Mutations in an antibody Fv against a RelE/ParE family toxin

The target is a type II toxin-antitoxin system RelE/ParE family toxin from Actinomycetes: MSDAWTWHFNPDFDHVAAGLPLEVVSEVERLAEQLAVLGDTAAAAGRGSSHGDGLRTLDIFGGRGFFVYIAMDRMRMIFIVRVVWPH

The starting antibody Fv has these heavy and light chains: VH: QVQLVQSGAEVKKPGASVKVSCKASGYTFTYYTINWMRQAPGQGLEWMGWIIPRFGAAKYADKFQGRVTFTLDTSISTAYMELSRLRSDDTAVYYCAREEEGYDEALAYWGQGTLVTVSS VL: DVVMTQSPLSLPVTLGQPASISCRSSQSLVSKGGFNRLHWYLQKPGQSPQLLIYKGSYRASGVPDRFSGSGSGTDFTLKISRVEAEDVGVYYCMQSLQLPQTFGQGTKLEIK

Co-folded model of the target and the binder:
């Protein structure tokens, strides 16, 4: 039995990541795994939204893009909800 | 150019501790994990764990939990691995290594290795 | 833990001939992003390991094109189209899908 956190594309891969360059998807999953390792401190790793909606943001490739996530403590889950790659 | 330079070889007695350093250069130290591996003489590679300098968070393989500690000194871009209660079967070359963005934790850069010999 | 099994463990090869190394995992290595989290390293005599292939099939920077990786899921292959003297050493596969990350036992390639 595992108390480990997990991460997921929400609602699914196709809505969040389809059509992105492969290296961008790889980098998002690398950081998502680090967020799962952080567990209950994962929300503090990213910067908050101005709307107070629990959304957090992490930069990728030195700020050339970013992704948005929610850390759900009760579920022990990280949801990747949006990836922005302006290229 | 990314470079990882490790401290020199150590000879230790059973029951002692050893602390190996890994000095990083050529990149922003806090952006990438530092992984630690070891390799006993004539044997394969074994992952010991990793540390995320940005967050100071570490994960250890279960085999080493309770005996190994990873620490950092970000002011000198240096990672440390300390292994306590040494046994003769801890004799190995210890490596630090860094991942690369977009490589899904493939270890693109390795230190030169540090031989730790544990003998009575 | 994910168990990585390499075959063969010893691989004598004639210079200029092809070589092939197999790596099997105890479970699928496909990530949520659709990538094979399987990587290949070469450790030349007296040296640190060096990355050859990442994510099953991508050559790392500076790796000659005679090296190629293929496979998916649980079965992976590293091929050398024509073995050269500098290819001697021990080849390892490694999975990065689950912690702890784990290596295969190694395949020692030698010139016969």

The site centres on a target helix carrying acidic Glu27, Glu29 and Glu33, alongside Ser26 and Arg30. Hydrophobic patches flank it, with Leu22 and Val25 at one end and Val37, Leu38 and Ala45 at the other. Antibody residues are labelled heavy or light and numbered sequentially along each chain. All structures and outcomes come from comparing predicted complexes, and none is measured.

1. Heavy E101D shortens a CDR-H3 glutamate that rests against target Phe61 and the similarly charged Glu27. Predicted binding is reduced, so the starting design remains the current lead. No reliable pose emerges, but aspartate may keep the repulsion while losing the reach to Phe61.

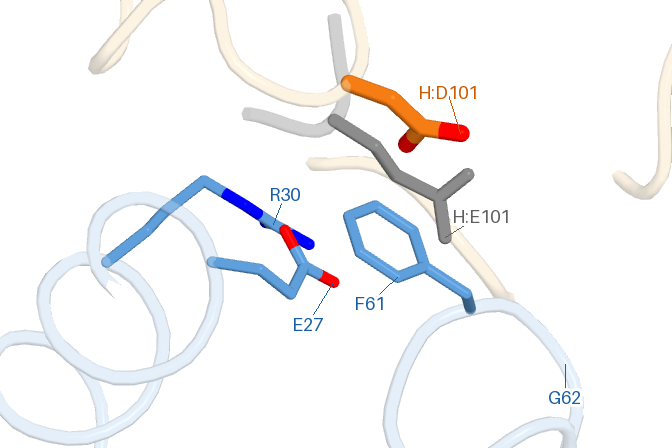
Heavy E101D with target Glu27, Arg30, Phe61 and Gly62; the old side chain is gray, the new one orange and target residues blue. The close-ups each come from a single predicted structure, whose polar contacts are dashed; the text goes by what most predictions agree on, which may be fewer bonds.

2. Heavy G102L adds a side chain to a glycine whose backbone hydrogen-bonds to target Glu27. The candidate scores far below the current lead. Its placement is uncertain; leucine probably crowds the helix or disfavors a loop shape that glycine allows.

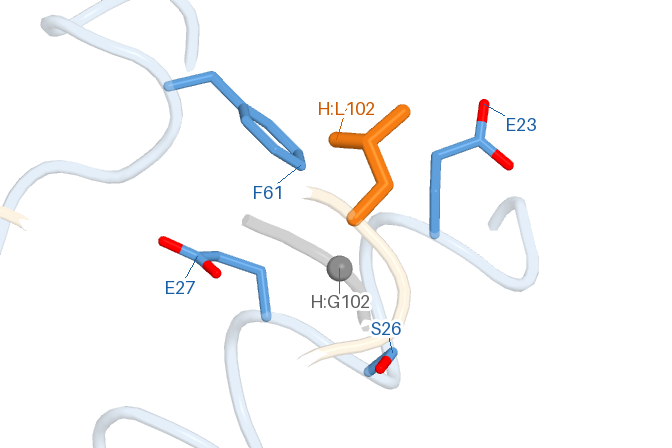
Heavy G102L with target Glu23, Ser26, Glu27 and Phe61.

3. Heavy E101Y + E105Q replaces two acids, the first touching target Glu27 and Phe61, the second near target Glu33. Predicted binding is essentially unchanged, and neither mutation is kept. Tyrosine contacts target Glu27, Arg30 and Phe61, while glutamine only grazes Arg30 and Glu33. Light Phe35 gains contact with target Glu29, but the heavy Gly102 hydrogen bond and some packing by heavy Glu99 and Asp104 disappear. These losses may offset any relief from repulsion.

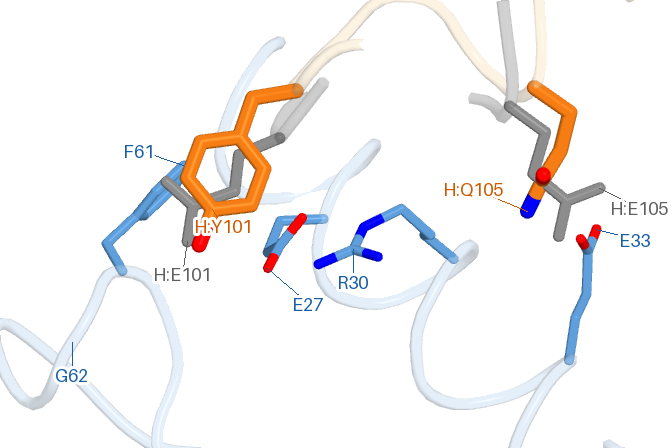
Heavy E101Y + E105Q with target Glu27, Arg30, Glu33, Phe61 and Gly62.

4. Heavy F55L removes the CDR-H2 ring that lies on target Leu38 and Ala45. This is predicted to weaken binding sharply. The complex is not modelled with confidence, but leucine plausibly covers too little of this hydrophobic patch.

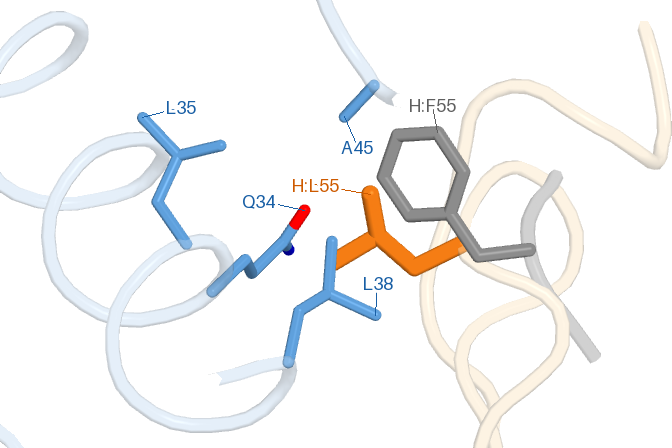
Heavy F55L, overlaid on the earlier pose, with target Gln34, Leu35, Leu38 and Ala45.

5. Light G33R puts arginine at a CDR-L1 glycine whose backbone hydrogen-bonds to target Glu29. The mutation is predicted to be strongly deleterious, and no dependable pose results. Although positive charge suits an acidic surface in principle, such a close backbone approach may leave no room for a side chain.

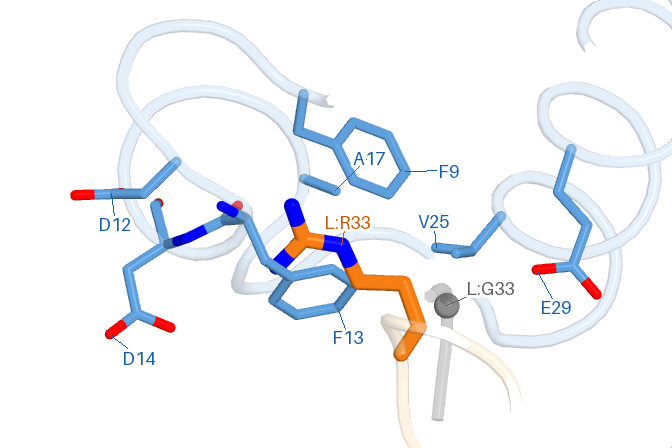
Light G33R, overlaid on the earlier pose, with target Phe9, Asp12, Phe13, Asp14, Ala17, Val25 and Glu29.

6. Light K55E reverses the charge of a CDR-L2 lysine that hydrogen-bonds to target Ser26. Predicted binding is greatly reduced. The new contacts are unresolved; the likely costs are a lost hydrogen-bond donor and another acid facing an acidic helix.

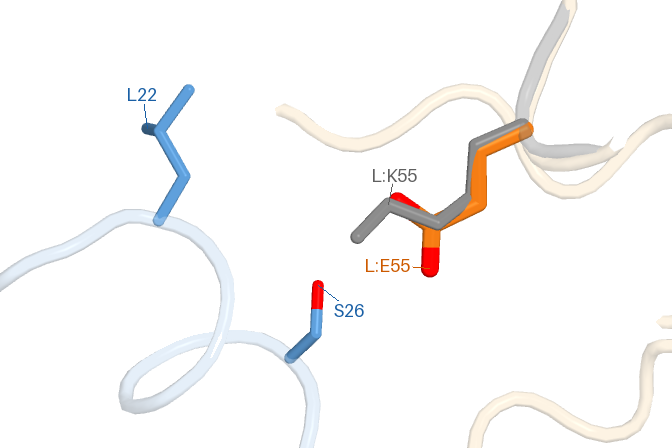
Light K55E, overlaid on the earlier pose, with target Leu22 and Ser26.

7. Heavy E100I places a branched hydrophobic residue where glutamate only brushes target Arg30. The candidate scores far below the current lead and has no trustworthy pose. Contacts with the target do not explain this, though the glutamate might support the shape of CDR-H3.

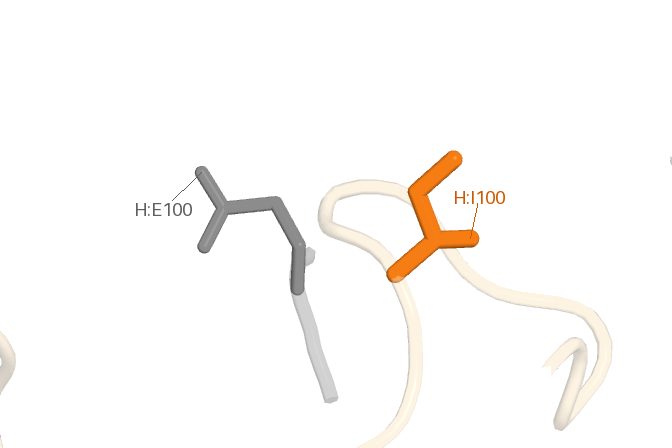
Heavy E100I, with no target residue near enough to draw.

8. Heavy D104R replaces an aspartate that hydrogen-bonds to target Ser26 and presses against the acidic Glu29. Predicted binding is improved, and this candidate becomes the current lead. Arginine makes no persistent target contact. Meanwhile, heavy Glu101 stops packing against target Glu27, and heavy Glu105 now lies near target Glu29. The benefit probably comes from a less negative loop, which seems to outweigh the lost hydrogen bond.

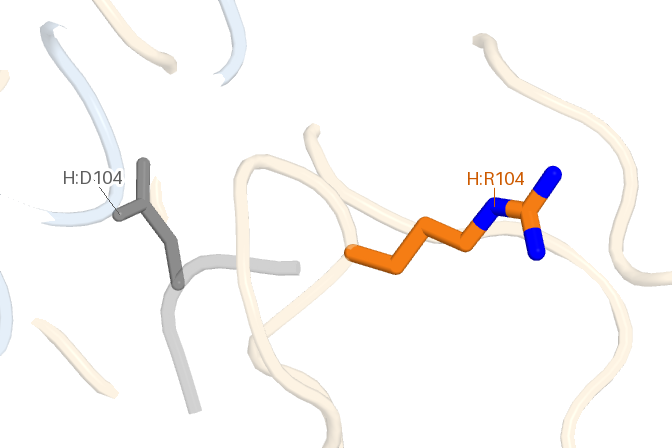
Heavy D104R, with the previous antibody overlaid on the new pose and no target residue near enough to draw.

9. Light F35T puts a small polar residue in place of a ring that covers target Leu22, Val25 and Ser26. It is predicted to weaken binding severely relative to the new lead. The pose is uncertain, and threonine is presumably too small to span the patch.

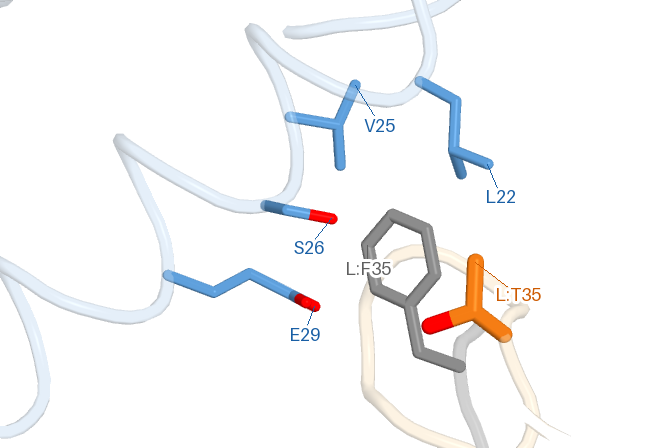
Light F35T with target Leu22, Val25, Ser26 and Glu29.

10. Light F35L exchanges that same ring, over target Leu22, Val25 and Ser26, for leucine. This candidate scores below the current lead. Leucine retains target Leu22 and Ser26 but misses Val25. Its smaller penalty than threonine's suggests that hydrophobic bulk partly substitutes for the ring.

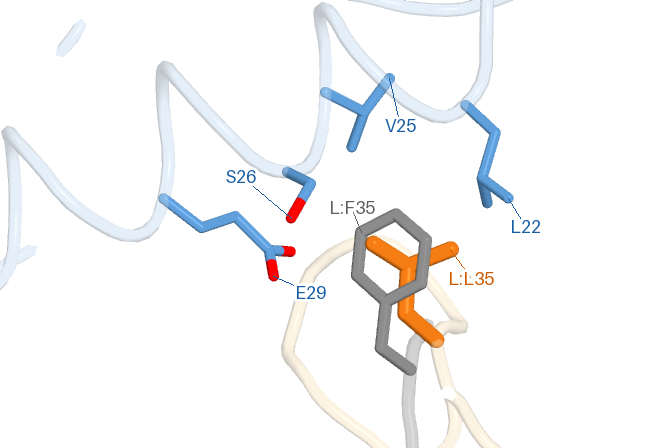
Light F35L with target Leu22, Val25, Ser26 and Glu29.

11. Heavy F55V alters a phenylalanine that, in the current lead, touches target Gln34, Leu38, Ala45 and Leu58. Predicted binding is much reduced, with no well-defined complex. Valine is hydrophobic but probably too short to bridge these residues.

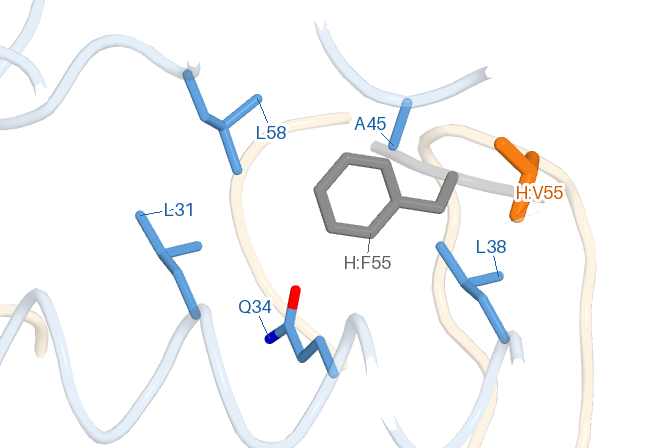
Heavy F55V with target Leu31, Gln34, Leu38, Ala45 and Leu58.

12. Heavy F55T substitutes threonine for the ring nestled among target Gln34, Leu38, Ala45 and Leu58. The mutation is predicted to be highly deleterious, and its contacts cannot be assigned. Together with leucine and valine, it suggests that this patch needs a large, flat side chain.

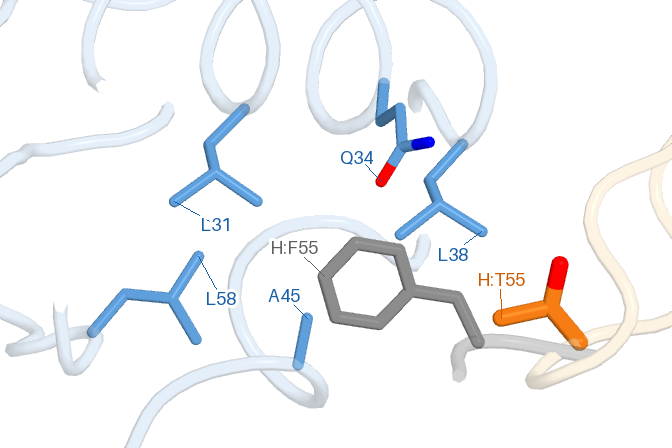
Heavy F55T with target Leu31, Gln34, Leu38, Ala45 and Leu58.

13. Heavy A57T + light S31R enlarges both an alanine that skims target Leu38 and a serine that hydrogen-bonds to target Glu29. The pair scores far below the current lead and yields no reliable pose. Crowding at either position, or loss of the serine's bond, could be responsible; this candidate cannot separate them.

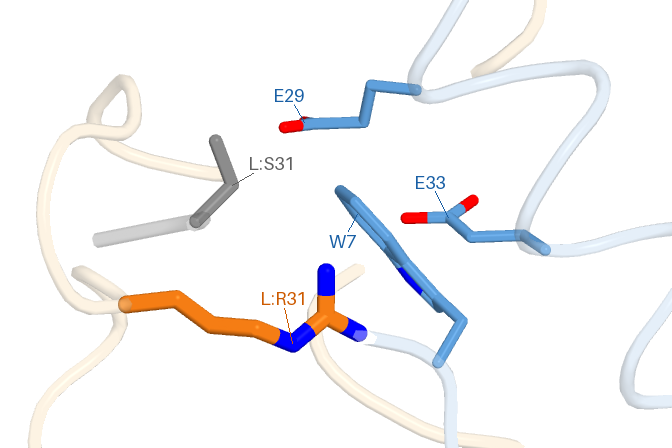
Light S31R, overlaid on the earlier pose, with target Trp7, Glu29 and Glu33.

14. Heavy G102D changes the glycine whose backbone now hydrogen-bonds to target Ser26. Predicted binding is steeply reduced. Aspartate makes only glancing contact with target Glu23 and Ser26, and the backbone bond is gone. Repulsion may contribute, but the similar result with leucine points to a need for glycine itself.

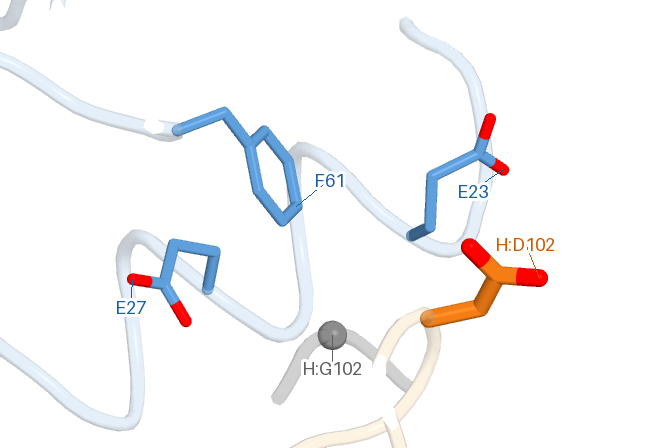
Heavy G102D with target Glu23, Glu27 and Phe61.

15. Light S31G removes the side chain of the serine that bonds to target Glu29. This is predicted to weaken binding greatly. The resulting pose is unclear, but losing the hydroxyl likely costs the hydrogen bond, and glycine may also loosen CDR-L1.

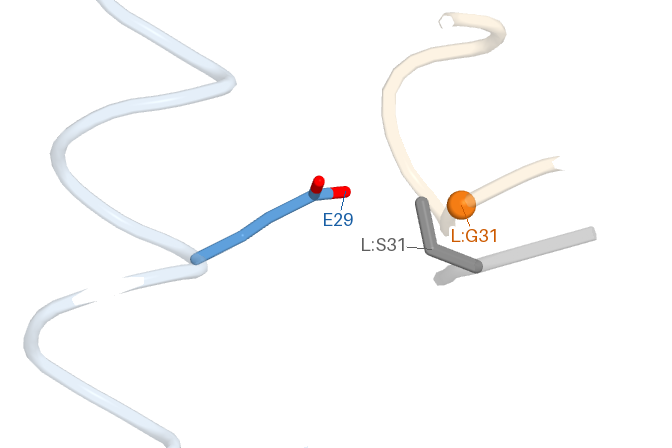
Light S31G with target Glu29.

16. Heavy R104G + light G34R removes an arginine from one loop and adds one to another; neither old residue has a stable target contact. The pair is predicted to be beneficial, and both mutations join the current lead. Light Arg34 lies against target Phe13 and forms a salt bridge with Asp14, while heavy Gly104 just brushes target Ser26. Heavy Thr33 gains a hydrogen bond to target Gln34, and heavy Glu101 bonds to the target Phe61 backbone and again packs against Glu27. Heavy Glu105 is no longer near target Glu29, and light Phe35 loses target Val25. The new salt bridge is a plausible cause, but so is a resettled CDR-H3, and neither mutation is tested alone.

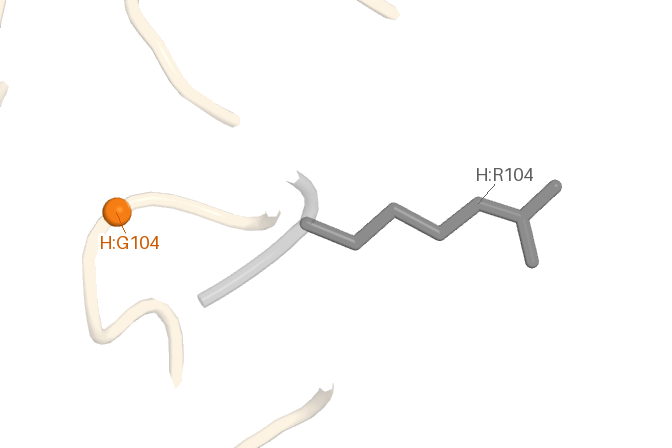
Heavy R104G, with the previous antibody overlaid on the new pose and no target residue near enough to draw.

17. Heavy E105G removes a glutamate that touches target Arg30 and sits near the like-charged Glu33. The candidate scores above the current lead and replaces it. Glycine has no lasting target contact, and heavy Glu99 loses its packing against target Arg30 while keeping the salt bridge. Relief from repulsion is a likely reason. Size or flexibility may also matter, since glutamine here gives no net gain when paired with heavy E101Y.

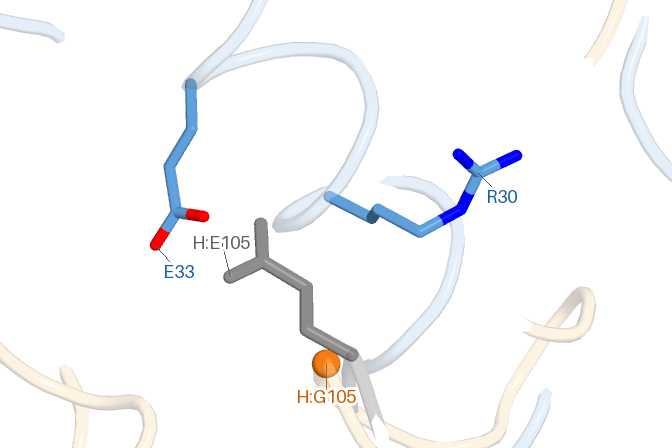
Heavy E105G with target Arg30 and Glu33.

The best design overall is candidate 17, which carries heavy D104G + heavy E105G + light G34R relative to the start. It has a confidently modelled interface and greatly improved predicted binding.

Its sequence is: VH: QVQLVQSGAEVKKPGASVKVSCKASGYTFTYYTINWMRQAPGQGLEWMGWIIPRFGAAKYADKFQGRVTFTLDTSISTAYMELSRLRSDDTAVYYCAREEEGYGGALAYWGQGTLVTVSS VL: DVVMTQSPLSLPVTLGQPASISCRSSQSLVSKGRFNRLHWYLQKPGQSPQLLIYKGSYRASGVPDRFSGSGSGTDFTLKISRVEAEDVGVYYCMQSLQLPQTFGQGTKLEIK

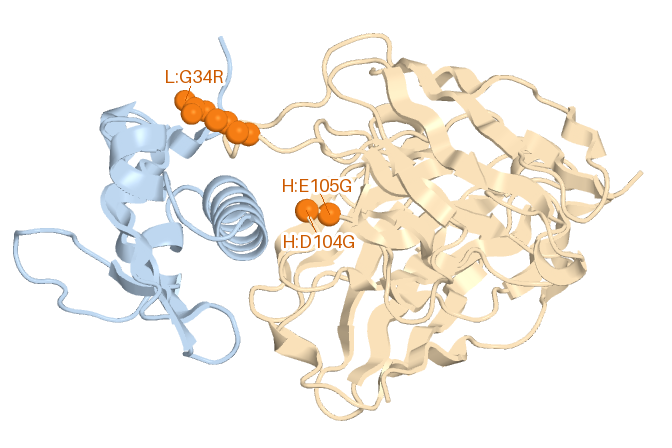
The final complex, with the target pale blue, the antibody pale orange and side chains that differ from the start as orange spheres.

The predictions favor an aromatic ring at each end of the site: heavy Phe55 on target Leu38 and Ala45, and light Phe35 on target Leu22 and Ser26. Between them, they favor small residues that hydrogen-bond to the helix, namely heavy Gly102 at target Glu27 and light Ser31 and Gly33 at target Glu29. Light Lys55 supplies a positively charged donor to target Ser26. Heavy Trp50 and Ile52 add packing, and heavy Glu99 and light Arg37 add salt bridges, although no candidate varies these four.

The predictions also favor a less acidic CDR-H3, with glycines at heavy 104 and 105, together with light Arg34 reaching target Phe13 and Asp14. That preference depends on position, since glutamate is favored over isoleucine at heavy 100 and over aspartate at heavy 101. The changes they disfavor are shrinking either phenylalanine, adding side chains at heavy Gly102 or light Gly33, removing the light Ser31 hydroxyl, and placing an acid at light 55.